Engineer: The target is the BRCT domain of DNA ligase from Nitratiruptor sp.: VENSPLAHKTVVLTGEMKLPRSKIKELLERAGAHVTNSVSHHTDYVFYGENPGSKFQKAQQLGVPLLPEEKMWELLKEAGIEA

The starting design is a 66-residue minibinder: SPEGDEMNHELMKRLKARMRRLGLSEATRQELSAMFNDLYEDHPEVSARKKYAIMVREVDRVARNQ

Predicted structure:
């Protein structure tokens, strides 16, 4: 937790990813993140997979950082979590 | 739910196979995949099976019009 780059971050997931959404949410929560369903000005990152829809567009509108799925896995690994 | 998330994951794969079998262009397949992702993400009250049925109808409709 102390070494987690995701500790206390609020994140949203959108688009198709390698694992089911509930599994990815579990991993992110173990890394100390808060996974929410809606993008807001309080969202720290939106992680996107393939073919993202409206949440990607909302992140663009609000200026919330959009990070590709590959970066999410890197951050999880840095937090000591491997899938 | 974890069970619903796993079902949606599998059903997206099936939907994509159908789109390819019907000869839909890459751009069209991407658009329909994004539509399914929105449905999945924004409507947890709708079962995975129902979401898939909705999308199959949409895919088939688009294919008929290509």
């Amino acid at each position: 937790v102390e070494n987690s780059p995701l500790a206390h971050k609020t994140v949203v997931l959108t688009g198709e990813m390698k694992l089911p959404r509930s599994k990815i949410k579990e991993l992110l929560e173990r890394a100390g993140a808060h996974v929410t369903n809606s993008v807001s000005h309080h969202t720290d990152y939106v992680f996107y997979g393939e073919n993202p829809g409206s949440k990607f567009q909302k992140a663009q509108q609000l200026g919330v950082p959009l990070l590709p799925e590959e970066k999410m896995w890197e951050l999880l690994k840095e937090a000591g979590i491997e899938a | 739910s974890p069970e619903g998330d796993e079902m949606n994951h599998e059903l997206m794969k099936r939907l994509k196979a159908r789109m390819r079998r019907l000869g839909l262009s890459e751009a069209t397949r991407q658009e329909l995949s994004a539509m399914f992702n929105d449905l999945y993400e924004d409507h947890p009250e709708v079962s995975a099976r129902k979401k898939y049925a909705i999308m199959v109808r949409e895919v088939d409709r688009v294919a008929r019009n290509q």

Where do they meet?

Analyst: All structures and outcomes here are computed predictions, not laboratory measurements. The binder's first helix lies against target Glu16 and the stretch from Leu19 to Ser22. Its second helix covers target Thr14 to Glu16, Arg21, and the region from Asn51 to Lys55, where a loop leads into a helix. The site is largely polar, with exposed backbone and charged side chains.

Engineer: How does the binder fare with Asn37Phe + Asp38Asn?

Analyst: It ranks far lower than the start. In the second helix, Asn37 originally rests on target Gly15 and hydrogen-bonds to Glu16 and the Asn51 backbone, while binder Asp38 bonds to target Ser54. The variant cannot be placed reliably. Phenylalanine's inability to form those bonds may matter, but either change could be responsible.

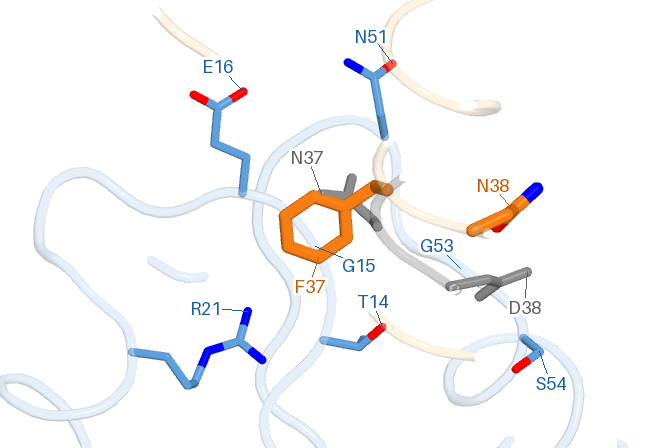
Asn37Phe + Asp38Asn near target Gly15, Glu16, Asn51 and Ser54, with old side chains gray, new ones orange and target residues blue. In every panel, a dashed line is a polar contact in that particular model; the text counts only contacts that most of the models share.

Engineer: What about Asp5Asn + Tyr40Gln?

Analyst: That underperforms the start in silico. In the first helix, Asn5 still touches target Ser22 but loses aspartate's hydrogen bonds to it and the contact with target Arg21. In the second, Gln40 gives up tyrosine's packing against that arginine, and binder Asn37 loses its bond to target Glu16. A neutral amide may accept hydrogen bonds less well at position 5, though the pair leaves that unproven.

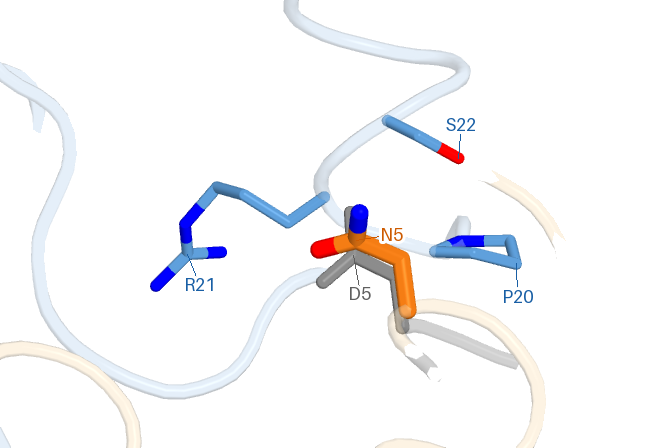
Asp5Asn beside target Pro20, Arg21 and Ser22.

Engineer: And Met12Thr + Asn37Tyr?

Analyst: Predicted affinity is far lower, and no dependable complex emerges. Met12, in the first helix, normally lies against target Glu16. Threonine may be too short to reach it, and tyrosine too bulky for asparagine's place against target Gly15.

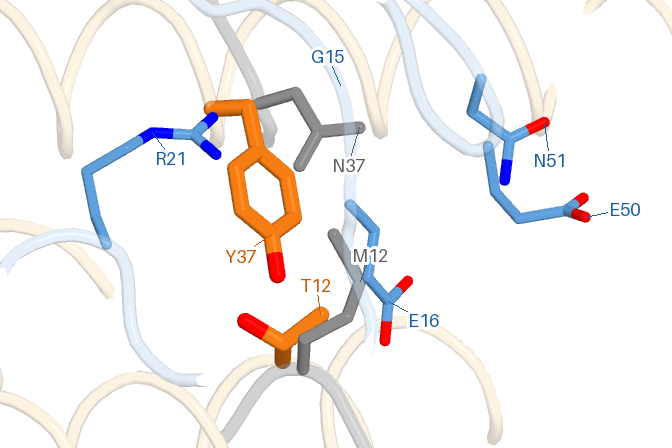
Met12Thr + Asn37Tyr near target Gly15, Glu16 and Asn51.

Engineer: What does Pro2Val + Glu6Asp do?

Analyst: It ranks about level, so the start remains the working design. These first-helix positions now only graze target Ser22 and Pro20, respectively, and binder Gln30 leaves target Asn51. That suggests these packing contacts contribute little.

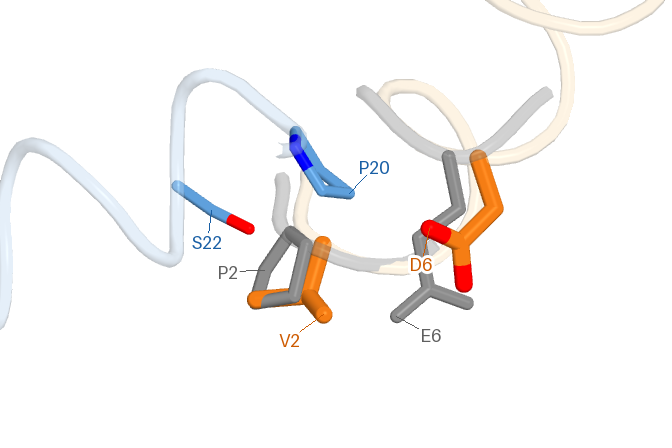
Pro2Val + Glu6Asp beside target Pro20 and Ser22.

Engineer: How about Gln30Lys + Met35Arg?

Analyst: It ranks higher and becomes the working design. Both changes are in the second helix. Lys30 lies against target Asn51 as glutamine does, and position 35 has no lasting target contact either way. Binder Glu6 gains a salt bridge to target Lys23, but the local contacts do not explain the improvement.

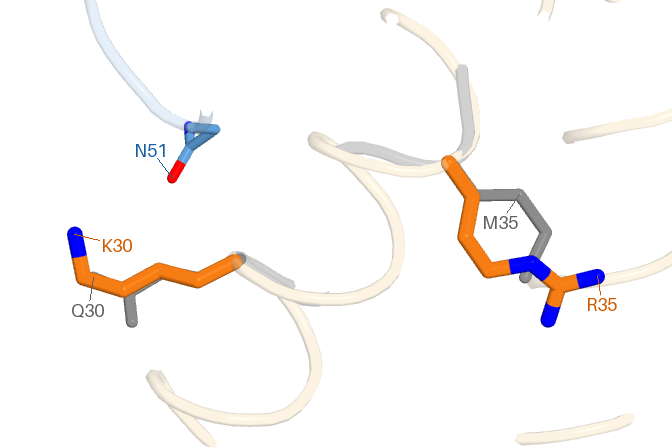
Gln30Lys + Met35Arg with target Asn51.

Engineer: What happens with Met12Thr + Glu41Leu?

Analyst: It falls far below the working design, with no trustworthy placement. Glu41, in the second helix, hydrogen-bonds to target Thr14 and the Gly15 backbone and forms salt bridges with target Arg21 and Lys55. Leucine can do neither, a plausible cause, although Met12 is replaced too.

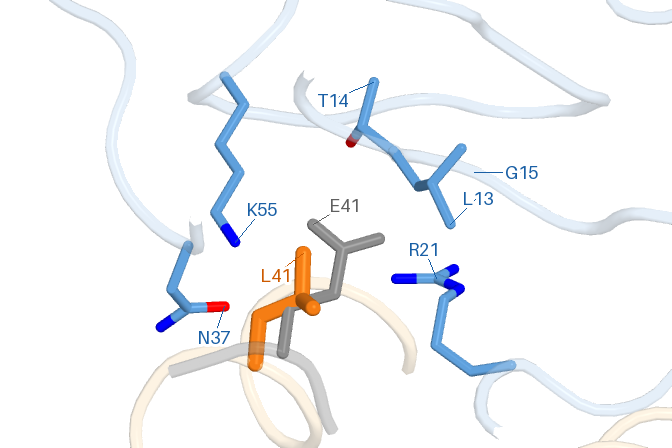
Glu41Leu overlaid on the earlier design's pose, near target Thr14, Gly15, Arg21 and Lys55.

Engineer: And Met12Asn + Ala34Asn?

Analyst: This step ranks lower. Asn12 keeps the contact with target Glu16, and Asn34, in the second helix, packs against target Asn51, which alanine only brushes. However, binder Lys30 leaves target Asn51, binder Asn37 stops packing against target Gly15, and binder Glu6 loses its salt bridge. Those losses may outweigh the new contact.

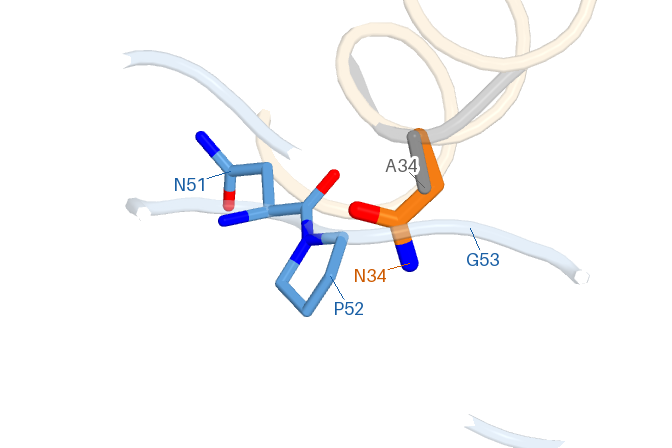
Ala34Asn beside target Asn51, Pro52 and Gly53.

Engineer: Where does Tyr40Met + Glu41Asp land?

Analyst: Its predicted affinity is lower. Met40 makes no lasting target contact. Asp41 keeps the salt bridge to target Arg21 but loses Thr14, Gly15 and Lys55. Binder Asp42 picks up that lysine, while binder Pro2 and Glu6 lose contacts. Aspartate is a carbon shorter than glutamate, so reach probably matters alongside charge.

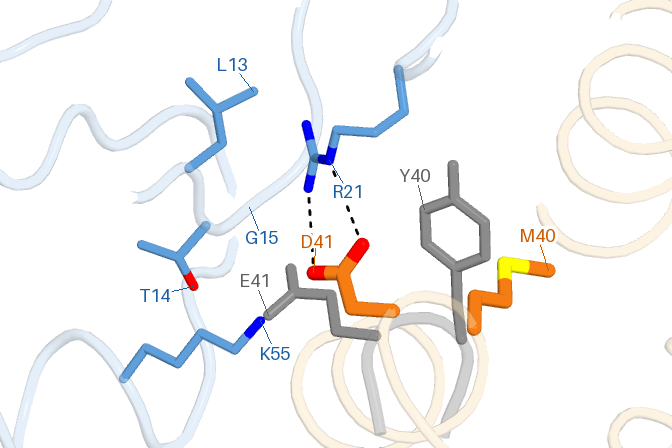
Tyr40Met + Glu41Asp near target Thr14, Gly15, Arg21 and Lys55.

Engineer: What about Arg14Val + Ala27Gln?

Analyst: It outperforms the working design in silico, and both changes carry forward. Neither position 14 in the first helix nor 27 in the second steadily touches the target, before or after, so the contacts offer no explanation. Binder Glu6 loses its bridge to target Lys23, which therefore looks dispensable.

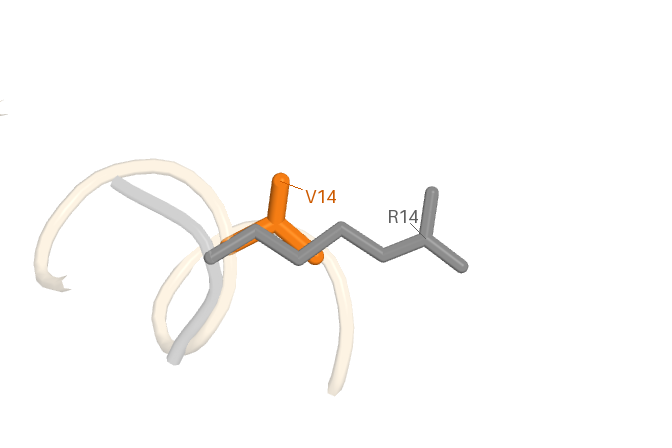
Arg14Val, with no target residue near enough to draw.

Engineer: How does Met12Ser + Asn37His compare?

Analyst: It ranks far lower, and the binder sits differently. Ser12 loses target Glu16. His37 touches target Gly15 and Glu16 but makes none of asparagine's hydrogen bonds, suggesting that a polar ring is a poor substitute for the compact amide.

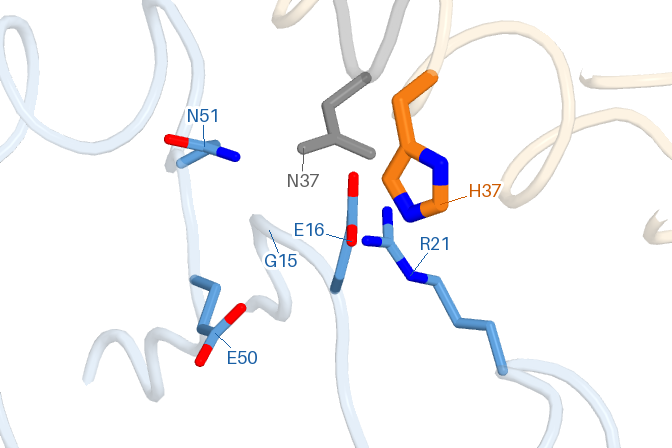
Asn37His near target Gly15, Glu16 and Asn51.

Engineer: And Lys30Ser + Glu41Leu?

Analyst: Predicted affinity drops sharply, and the binding arrangement is uncertain. Lys30 only grazes target Asn51 in the working design, whereas Glu41 bonds to target Thr14, Gly15 and Arg21. Leucine has now fared badly with different partners, which points toward the missing glutamate.

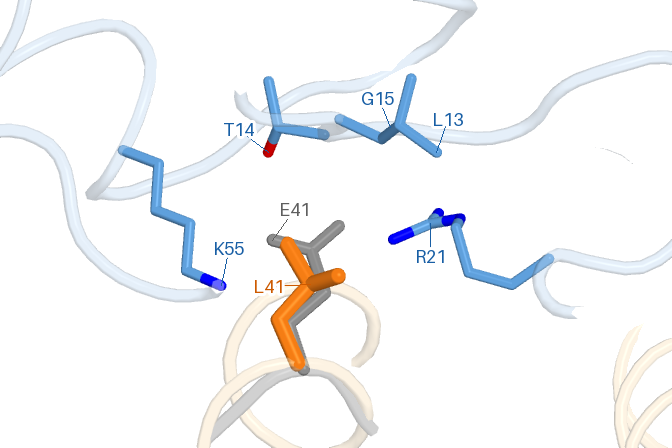
Glu41Leu superimposed on the earlier design's pose, beside target Thr14, Gly15 and Arg21.

Engineer: What comes of Asp5Ser + Asn37Ser?

Analyst: It underperforms by a wide margin in silico, with no reliable complex. Serine can hydrogen-bond, but may be too short to replace Asp5 at the target's Ser22 backbone, or Asn37 between target Glu16 and Asn51.

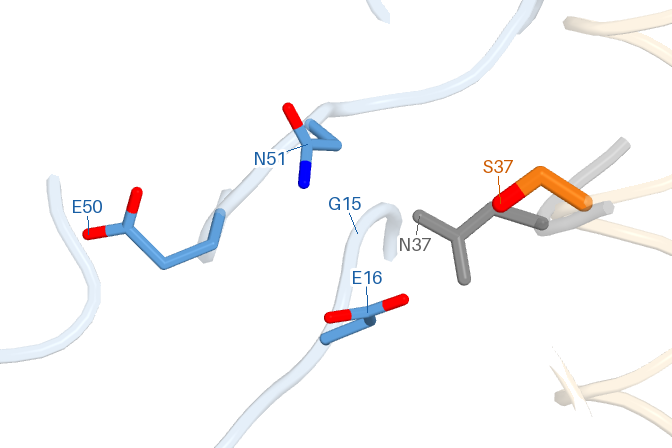
Asn37Ser near target Gly15, Glu16 and Asn51.

Engineer: And Glu31Met + Lys50Arg?

Analyst: The ranking is essentially unchanged, and neither change is kept. These positions, in the second and third helices, have no steady target contact with either side chain, consistent with a neutral result.

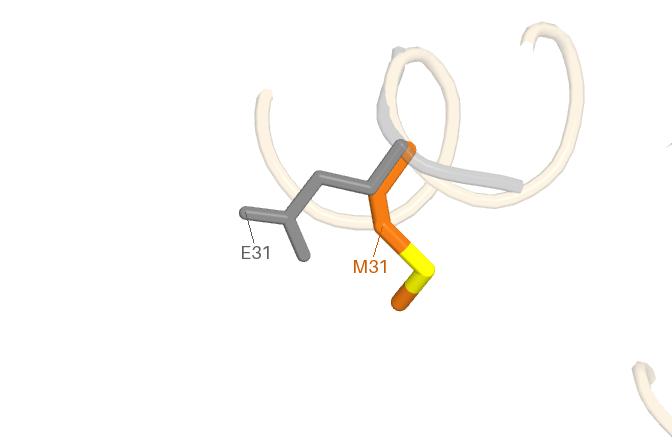
Glu31Met, with no target residue within drawing range.

Engineer: What does Lys16Ala + Tyr40Glu give?

Analyst: A far lower rank. Alanine removes the first helix's salt bridge to target Glu16, and binder Asn37 also loses its bond to that residue. Glu40 merely brushes target Arg21 despite their opposite charges, while binder Glu41 gains packing there. Losing the hold on target Glu16 may be costly, but the changes cannot be separated.

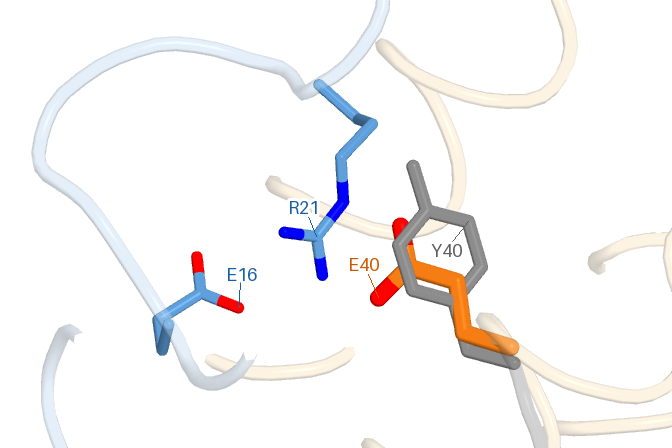
Tyr40Glu near target Glu16 and Arg21.

Engineer: How about Asp5Trp + Asn37Thr?

Analyst: Predicted affinity is much lower, and the binder finds no convincing position. Tryptophan cannot accept Asp5's hydrogen bond from the target's Ser22 backbone. Threonine branches close to the helix and probably cannot match Asn37's reach toward target Glu16 and Asn51.

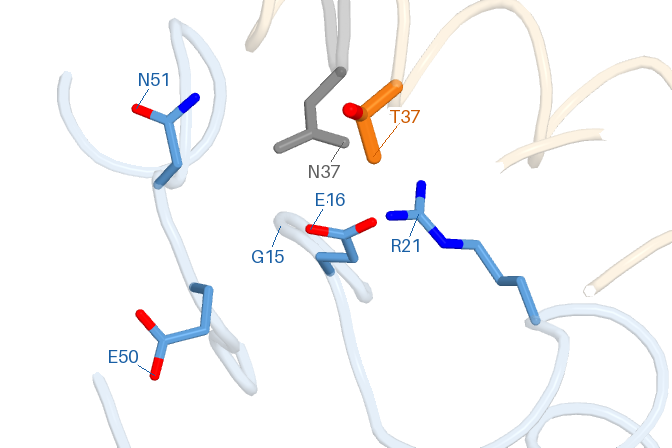
Asn37Thr beside target Gly15, Glu16 and Asn51.

Engineer: What happens with Ala34Ile + Tyr40Gln?

Analyst: It ranks higher and becomes the working design. Ile34 packs against target Asn51, where alanine hardly reaches, and binder Lys30 gains a hydrogen bond to the same residue. Gln40 leaves target Arg21, binder Asn37 loses its bond to target Glu16, and binder Pro2 and His9 lose packing on target Ser22 and Lys18, respectively. Since Tyr40Gln also appears in an earlier, lower-ranking pair, the closer fit around Asn51 is the likelier benefit, though isoleucine is not tested alone.

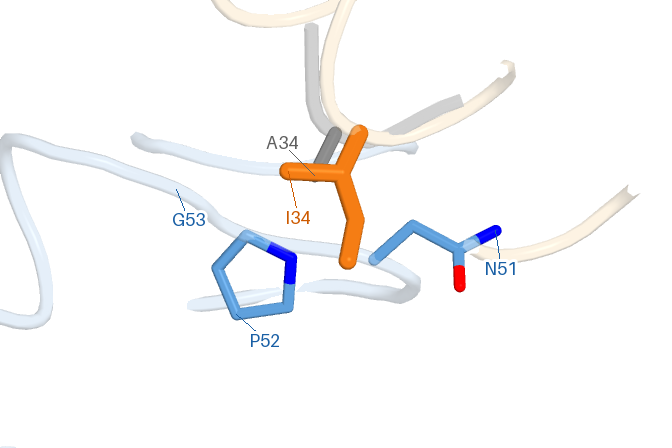
Ala34Ile beside target Asn51, Pro52 and Gly53.

Engineer: And Asp5Thr + Glu41Trp?

Analyst: That underperforms heavily in silico, leaving no credible placement. A large, uncharged ring cannot reproduce Glu41's salt bridge to target Arg21 and probably fits poorly by Thr14. Threonine may also disturb Asp5's bond to target Ser22.

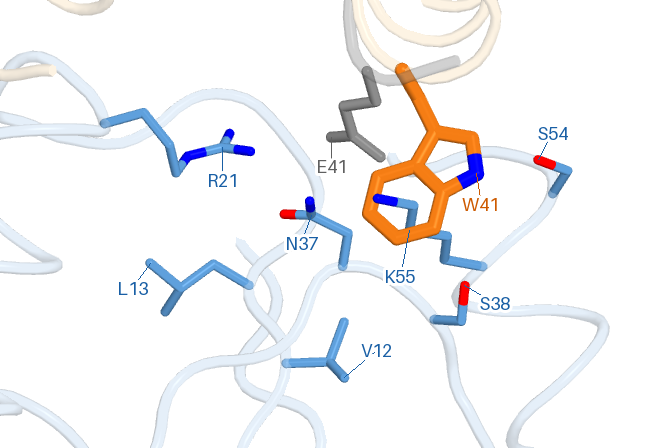
Glu41Trp laid onto the earlier design's pose, near target Leu13, Arg21 and Lys55.

Engineer: Where does His9Trp + Glu41Asn rank?

Analyst: Far lower. In the first helix, Trp9 keeps histidine's packing on target Leu19 and Pro20, adds Lys18, and moves its backbone hydrogen bond from target Lys18 to Met17. Asn41 retains only packing against target Lys55. Binder Lys16 gains a bridge to target Glu50 and binder Asn37 a bond to target Asn51, but these apparently cannot replace Glu41's network. Tryptophan may carry its own cost.

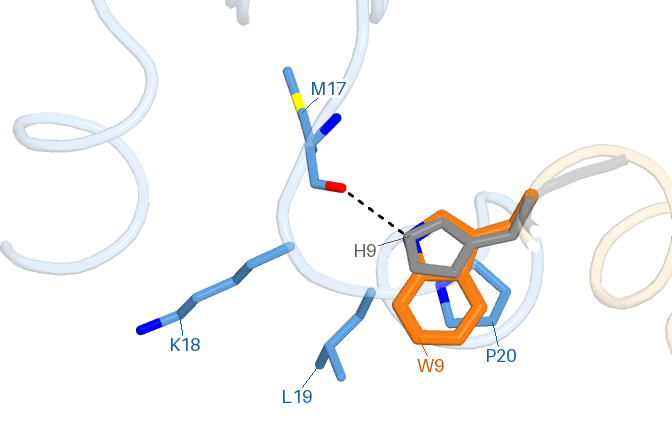
His9Trp beside target Met17, Lys18, Leu19 and Pro20.

Engineer: What about Pro2Tyr + Ser33Gln?

Analyst: Predicted affinity is far lower. Tyr2 packs against target Ser22, which proline only grazes, and Gln33 keeps serine's contact with target Asn51 from the second helix. Binder His9 regains packing on target Lys18, and binder Asn37 bonds to the target backbone at Glu50 and Asn51. Binder Lys30 loses its bond to target Asn51, but the contacts do not readily explain so large a drop.

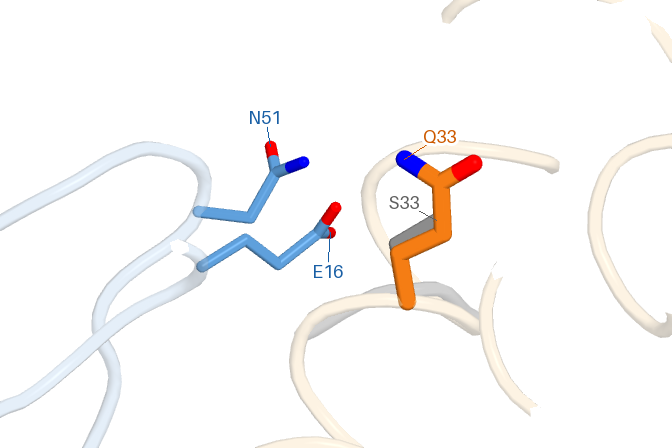
Ser33Gln near target Glu16 and Asn51.

Engineer: Which design ranks highest overall?

Analyst: The one carrying Arg14Val + Ala27Gln + Gln30Lys + Ala34Ile + Met35Arg + Tyr40Gln. It ranks far above the start and has a confidently predicted interface. Its sequence is: SPEGDEMNHELMKVLKARMRRLGLSEQTRKELSIRFNDLQEDHPEVSARKKYAIMVREVDRVARNQ

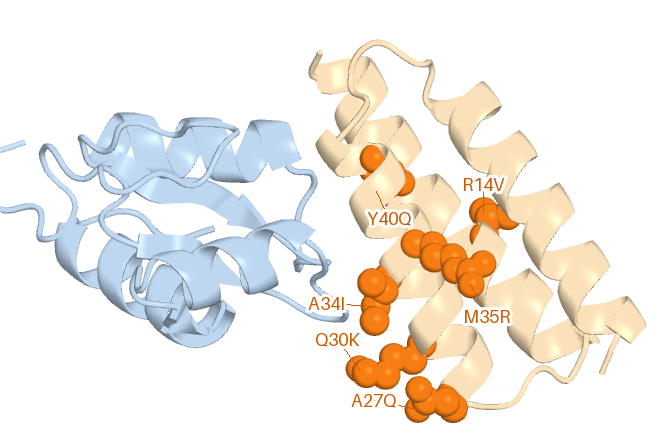
The final complex, with the target pale blue, the binder pale orange and side chains that differ from the start as orange spheres.

Engineer: So what does this target want from a binder?

Analyst: The predictions favor glutamate at binder position 41, with the charge and length to reach target Thr14, Gly15 and Arg21, and asparagine at 37, against target Gly15. Every variant replacing either ranks lower, though always with a second change. Asn37's hydrogen bonds are absent from the best design, so its size and shape may be what counts.

Around these, the favored binder keeps Asp5 at target Ser22, His9 along target Lys18 to Pro20, Met12 and positively charged Lys16 at target Glu16, and Asp38 at target Ser54. It surrounds target Asn51 with hydrogen-bonding Lys30, small Ser33 and hydrophobic Ile34. Position 40 need not be aromatic.

The predictions disfavor rings or short hydroxyl side chains at 37, and uncharged or shortened ones at 41. Added contacts alone are a poor guide, since several variants gain them and still rank lower.